Side-chain changes in an antibody Fv modelled against archaeal Alba

The target is Alba, a DNA/RNA-binding protein from Archaea. The site spans exposed strands, a lysine-bearing loop, neighboring helices and an acidic loop. All effects on binding described here, like the structures behind them, are computed and not measured.

Target sequence: MSEERRIIFIGKKPLHAYVRAVVMAMEEGERAIQLVARGATISRAVDVAEVCRRRNGHIAQGLPETVAIEHLECGSEELPTDEGKMRTVSVLKINLTGSGDVPQAEEE

Starting Fv: VH: QVQLVQSGAEVKKPGSSVKVSCKASGGNFSNSEISWVRQAPGQGLEYLGWIFPGNDNTKYNEKFKGRVTITADKSTSTAYMELSSLRSEDTAVYYCARENVFKLFPGDDSDYWGQGTMVTVSS VL: DVVMTQSPLSLPVTLGQPASISCRSSQSLVDFTGENYLYWFQQRPGQSPRRLIYKAKNLASGVPDRFSGSGSGTDFTLKISRVEAEDVGVYYCMQDFSDVPTFGQGTKLEIK

Binder residues carry the prefix H: or L: for the heavy or light chain, and target residues have no prefix. Numbering runs sequentially along each chain. Each round mutates the incumbent, the best design so far, and is compared with it.

In round 1, H:G54W + L:D96W leaves the modelled interaction about as strong as before. H:W54 lies against I7 and F9, where glycine only grazed F9. L:W96 rests on K13 but gives up the aspartate's salt bridges to K12 and K13. New nonpolar contact may offset lost charge pairing, and the starting design stays.

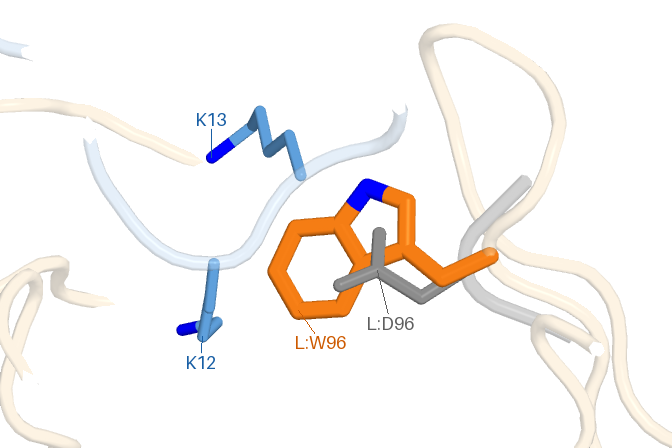
L:D96W is shown with the old side chain in gray, the new one in orange, and target K12 and K13 in blue. These views use one predicted model apiece and draw its polar contacts as dashes; only those that persist from model to model count as bonds in the text.

Round 2 tests H:N28V + H:E33R + L:Y37D, which the calculation strongly disfavors. In the incumbent, H:N28 touches P80, H:E33 pairs with K12 and K13, and L:Y37 covers K13 and P14. The variant cannot be placed reliably, so its contacts are unknown. A positive charge facing the lysines and the loss of a ring are both plausible causes.

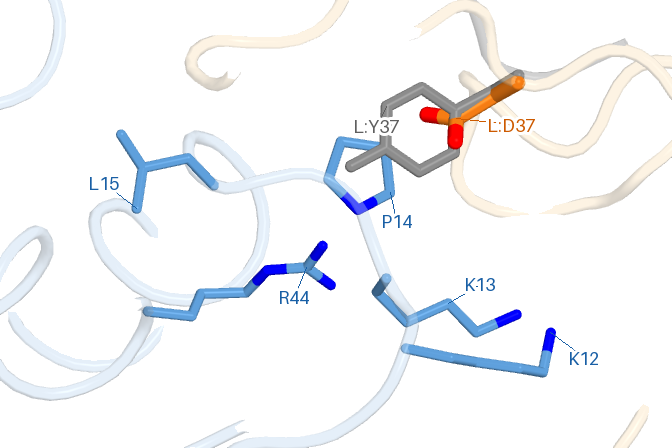
L:Y37D is overlaid on the incumbent's pose near target K13, P14 and R44.

In round 3, H:E33R + H:V101Y + L:Y37F makes the modelled interaction much weaker. No dependable structure shows whether the backbone hydrogen bond from H:V101 to K12 survives. The charge reversal shared with round 2 is a natural suspect, since it replaces attraction to the lysines with likely repulsion, but neither round isolates it.

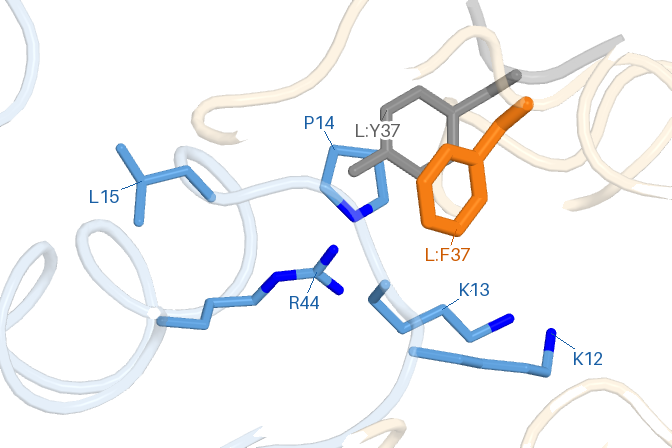
L:Y37F is overlaid on the incumbent's pose beside target K13, P14 and L15.

Round 4 introduces L:F32L + L:Y37F, which is favored by the calculation and becomes the incumbent. L:F32 had no stable target contact, whereas L:L32 meets L15 in an aliphatic pairing. L:F37 still covers K13 and P14, so that contact needs no hydroxyl, and L:D31 now also rests against P14. A closer fit of this light-chain loop may explain the gain, though the two contributions cannot be separated.

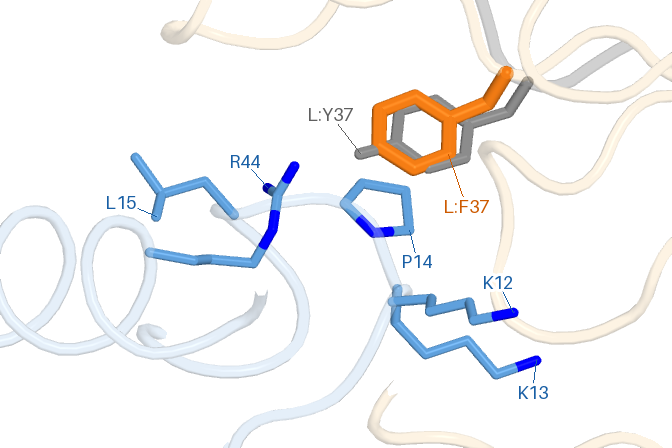
L:Y37F is shown with target K13, P14, L15 and R44.

In round 5, H:N28D + H:N100T is computed to be about neutral and is not kept. H:D28 settles against P80, which the asparagine only brushes in the incumbent. H:T100 makes a backbone hydrogen bond to K12 in place of marginal contacts with K12 and D82. These local adjustments bring no clear predicted benefit.

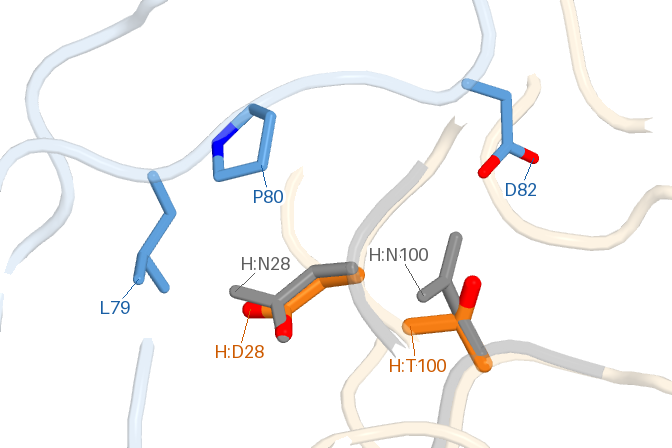
H:N28D + H:N100T is shown with target L79, P80 and D82.

Round 6, H:V101N + L:F37A, is computed to be highly unfavorable. The variant has no trustworthy placement. Alanine removes the ring that covered K13 and P14, while asparagine adds a polar side chain where the backbone bonded to K12. Either could unsettle the hold on the lysine loop.

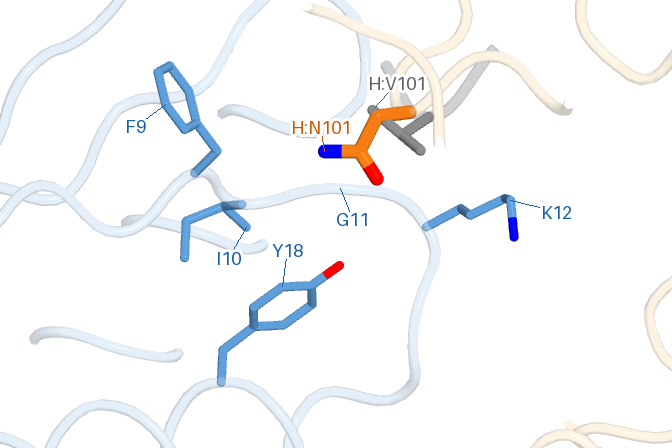
H:V101N is shown beside target F9, I10, G11 and K12.

With H:F102L + H:L104F in round 7, the modelled interaction is essentially unchanged, and the incumbent stands. H:L102 keeps the contact with R38 but loses F9 and I10, and H:F104 keeps V89 but loses R38. This strand surface appears to tolerate the exchange of hydrophobic shapes, although the contacts do not explain why the losses cost so little.

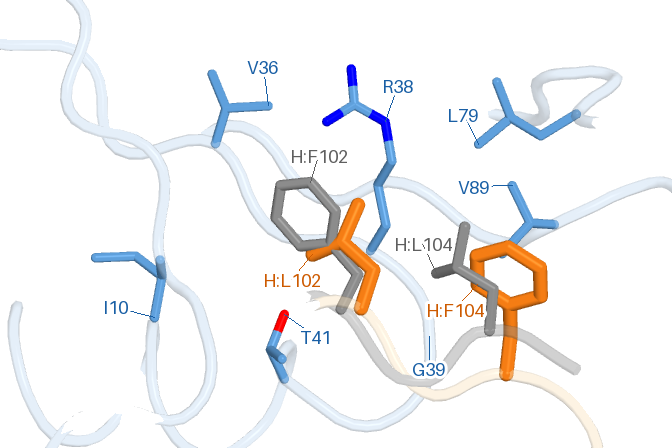
H:F102L + H:L104F is shown with target I10, R38 and V89.

Round 8 brings L:F37D + L:F97H, and the modelled interaction gets far weaker. The incumbent's L:F97 lies against H16 and makes a backbone hydrogen bond to it, but the variant's geometry is too uncertain for comparison. Aspartate at L:37 might seem suited to nearby lysines, yet it cannot cover proline as a ring does. Ring loss there again accompanies a large predicted penalty, though always alongside other mutations.

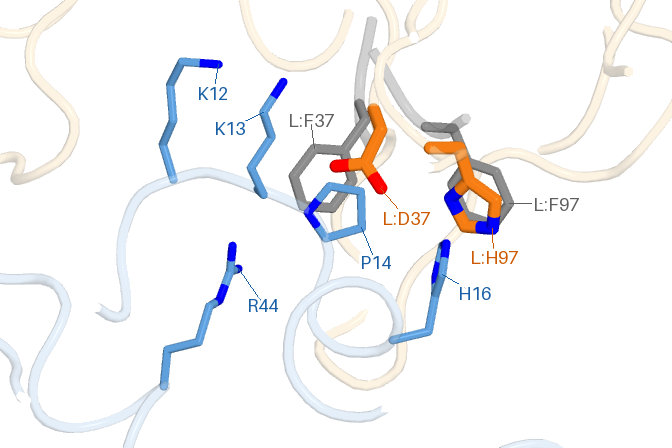
L:F37D + L:F97H is shown with target K13, P14 and H16.

In round 9, the calculation is largely indifferent to H:F102N + L:E35Q, which is set aside. H:N102 leaves F9 and I10, stays against R38 and hydrogen-bonds to T41. L:Q35 loses the salt bridge to R44. Elsewhere, L:L32 reaches V51 and H:Y112 loses its hydrogen bond to D82, so gains and losses may cancel.

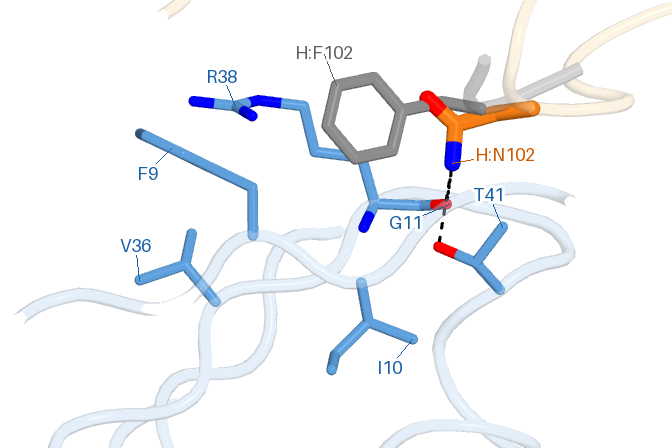
H:F102N is shown among target F9, I10, R38 and T41.

Round 10 tests H:F52R + L:T33L, which is heavily disfavored by the calculation. H:F52 lay against F9, whereas arginine sits against K13, bringing like charges together. L:T33 contacted L15, while the larger leucine only skims R44 and D47. Lost packing and repulsion probably outweigh the contacts gained elsewhere with I7, A37 and K12.

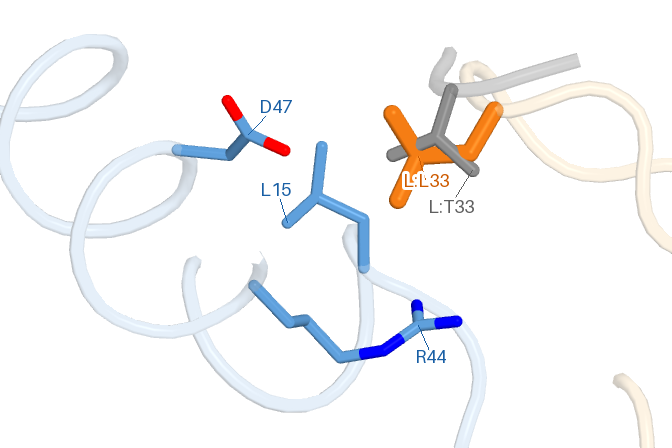
L:T33L is shown with target L15, R44 and D47.

In round 11, H:N31Q + L:D31R is computed to be very unfavorable. H:N31 made only glancing contact with R38 and L79. L:D31, by contrast, touched P14, hydrogen-bonded to the L15 backbone and formed a salt bridge with R44. Arginine cannot accept a hydrogen bond as aspartate does and would repel R44, making it the likelier cause, but there is no reliable model of the variant to confirm this.

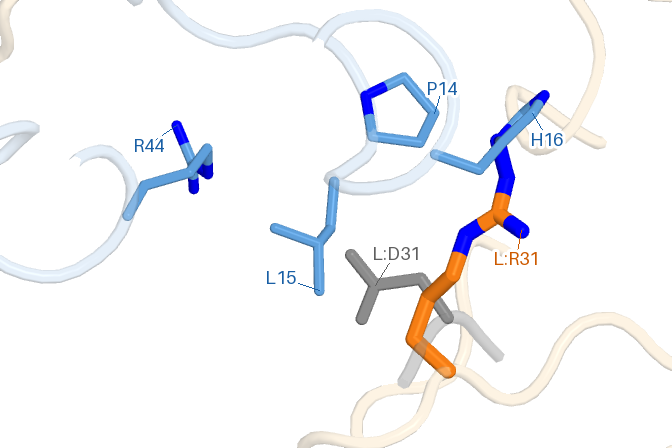
L:D31R is shown near target P14, L15, H16 and R44.

Round 12, H:F105Y + L:F37Y + L:F97Y, produces little computed change and is not carried forward. H:Y105 keeps T81 and R87, loses L79 and gains hydrogen bonding to D82, including its backbone. H:N100 also bonds to D82, and the H:K103 backbone to that of A40. Both light-chain tyrosines repeat the phenylalanines' contacts. Why the added bonds yield no predicted gain is unclear.

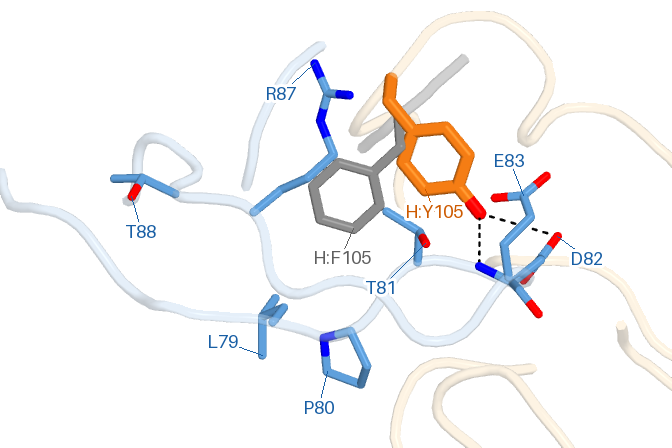
H:F105Y is shown with target L79, T81, D82 and R87.

In round 13, H:G27S + H:F52Y + H:L104Q is neither favored nor disfavored by the calculation, so the incumbent remains. H:S27 stays peripheral, and H:Y52 preserves the aromatic contact with F9 that arginine lost. H:Q104 holds V89 but not R38, and H:Y112 loses its hydrogen bond to D82. Glutamine's methylene groups may partly stand in for leucine.

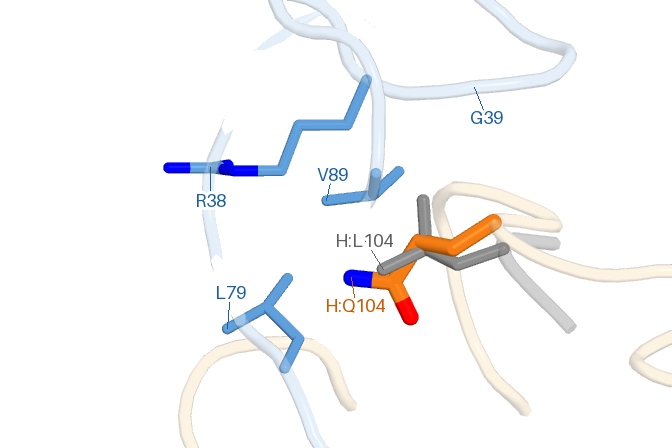
H:L104Q is shown beside target R38, L79 and V89.

Round 14 introduces H:F102Y + H:F105Y, and the modelled interaction gets stronger, making this the incumbent. H:Y102 trades F9 and I10 for contact with T41 and a hydrogen bond to R38. H:Y105 again exchanges L79 for hydrogen bonding to D82, and the bonds from H:N100 to D82 and H:K103 to A40 reappear. Tyrosine plausibly suits these partly polar surfaces by offering both a ring and a hydroxyl, but neither mutation is tested alone.

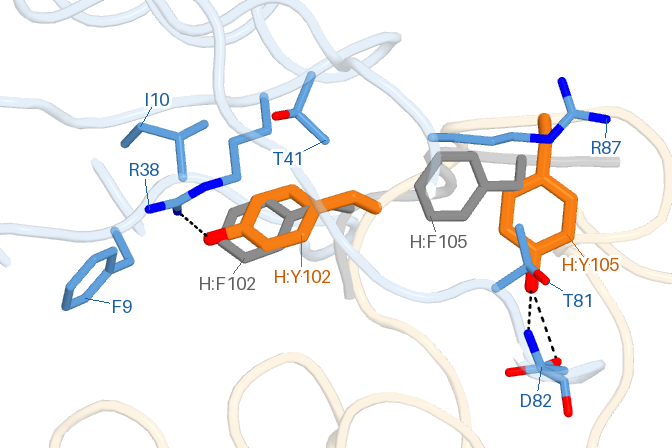
H:F102Y + H:F105Y is shown with target R38, T41, D82 and R87.

In round 15, H:N28D + H:V101F + H:Y102F is computed to be favorable and is adopted. H:F101 keeps the backbone hydrogen bond to K12 and lays its ring across F9, I10 and G11. The restored H:F102 gives up T41 and its hydrogen bond to R38 but covers F9, I10, A37 and R38. H:D28 touches P80 as before, and H:N100 loses its bond to D82. A broader hydrophobic patch around F9 is the likely explanation, though credit belongs to the combination.

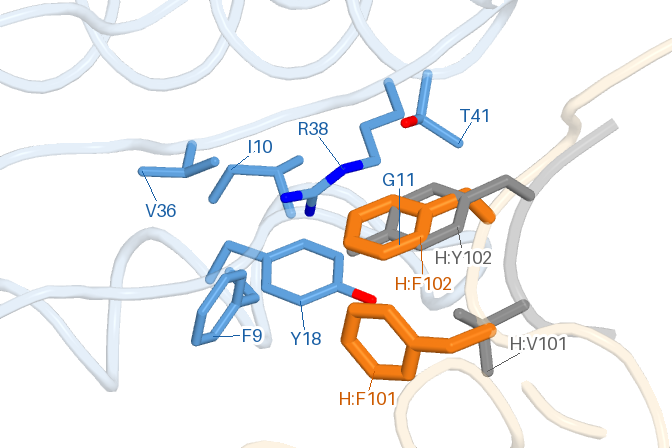
H:V101F + H:Y102F is shown with target F9, I10, G11 and R38.

With H:G54L + L:F97Y in round 16, the modelled interaction holds about level, and neither mutation is kept. H:L54 reaches F9, where glycine had no lasting contact, and L:Y97 engages H16 as phenylalanine did. As in round 1, added bulk at H:54 finds the target without an evident predicted reward.

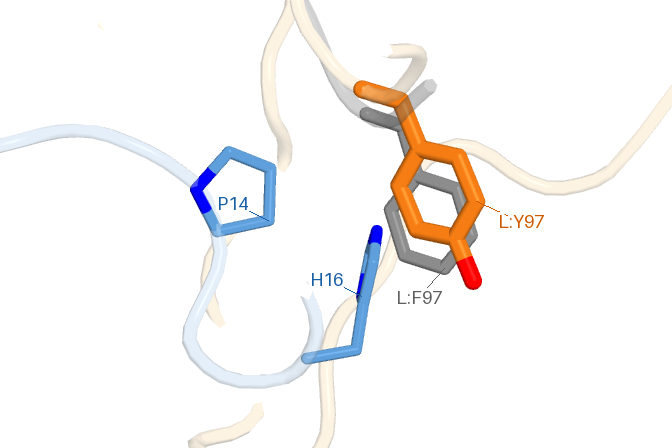
L:F97Y is shown next to target P14 and H16.

Round 17 tests H:L104N + H:Y105R, which the calculation disfavors. H:N104 retains V89 but loses R38 and L79. H:R105 gives up the tyrosine's packing against T81 and R87 and its bond to the D82 backbone, and puts a positive charge near R87. Because other replacements at H:104 were tolerated, the arginine is the stronger suspect. A backbone hydrogen bond gained between H:Q1 and D82 does not make up the difference.

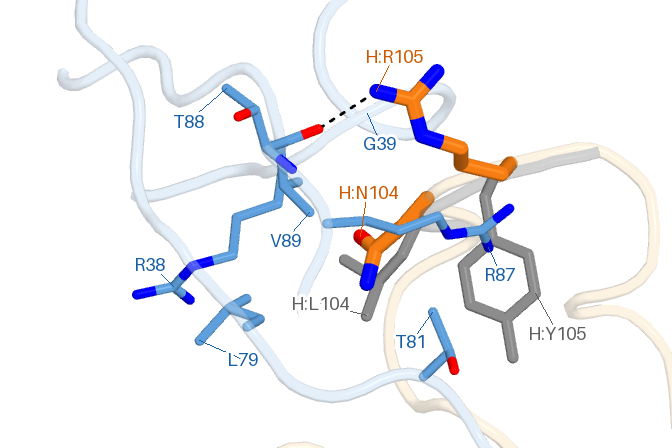
H:L104N + H:Y105R is shown with target R38, T81, R87 and V89.

The best design overall is the one from round 15, which the calculation favors over the start by a large margin, with a confidently predicted interface. It carries H:N28D + H:V101F + H:F105Y + L:F32L + L:Y37F.

Final Fv: VH: QVQLVQSGAEVKKPGSSVKVSCKASGGDFSNSEISWVRQAPGQGLEYLGWIFPGNDNTKYNEKFKGRVTITADKSTSTAYMELSSLRSEDTAVYYCARENFFKLYPGDDSDYWGQGTMVTVSS VL: DVVMTQSPLSLPVTLGQPASISCRSSQSLVDLTGENFLYWFQQRPGQSPRRLIYKAKNLASGVPDRFSGSGSGTDFTLKISRVEAEDVGVYYCMQDFSDVPTFGQGTKLEIK

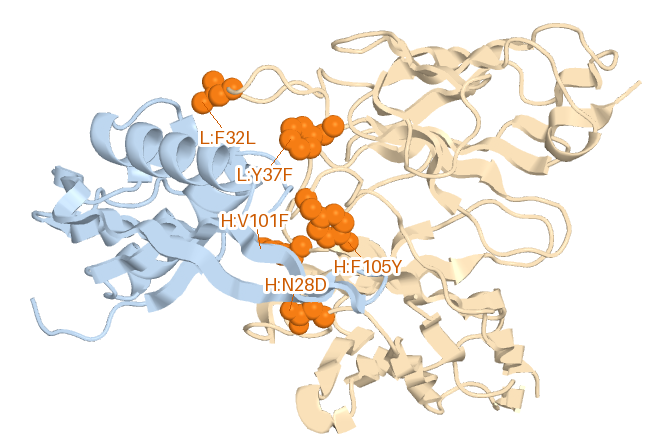
The final complex is shown with the target in pale blue, the binder in pale orange and the side chains that differ from the start as orange spheres.

Against this face of Alba, the predictions favor acidic side chains opposite the basic residues: H:E33, H:E99 and L:D96 at K12 and K13, L:D31 and L:E35 at R44, and L:D99 at R20. Variants lacking the charge at L:96 or L:35 can break even when other contacts are gained. Between these charges, the predictions favor aromatic rings at H:52, H:101 and H:102 around F9, at L:37 over K13 and P14, and at L:97 against H16, with leucine at L:32 beside L15. Tyrosine at H:105 suits T81, R87 and the D82 backbone, while H:R98 and H:Y112 also engage D82.

Positions H:54, H:102 and H:104 tolerate varied side chains in the combinations tried. The changes to avoid, each inferred from combined mutations, are removing the ring at L:37 and placing arginine at H:33, H:52, H:105 or L:31, where it would face the target's own positive charges.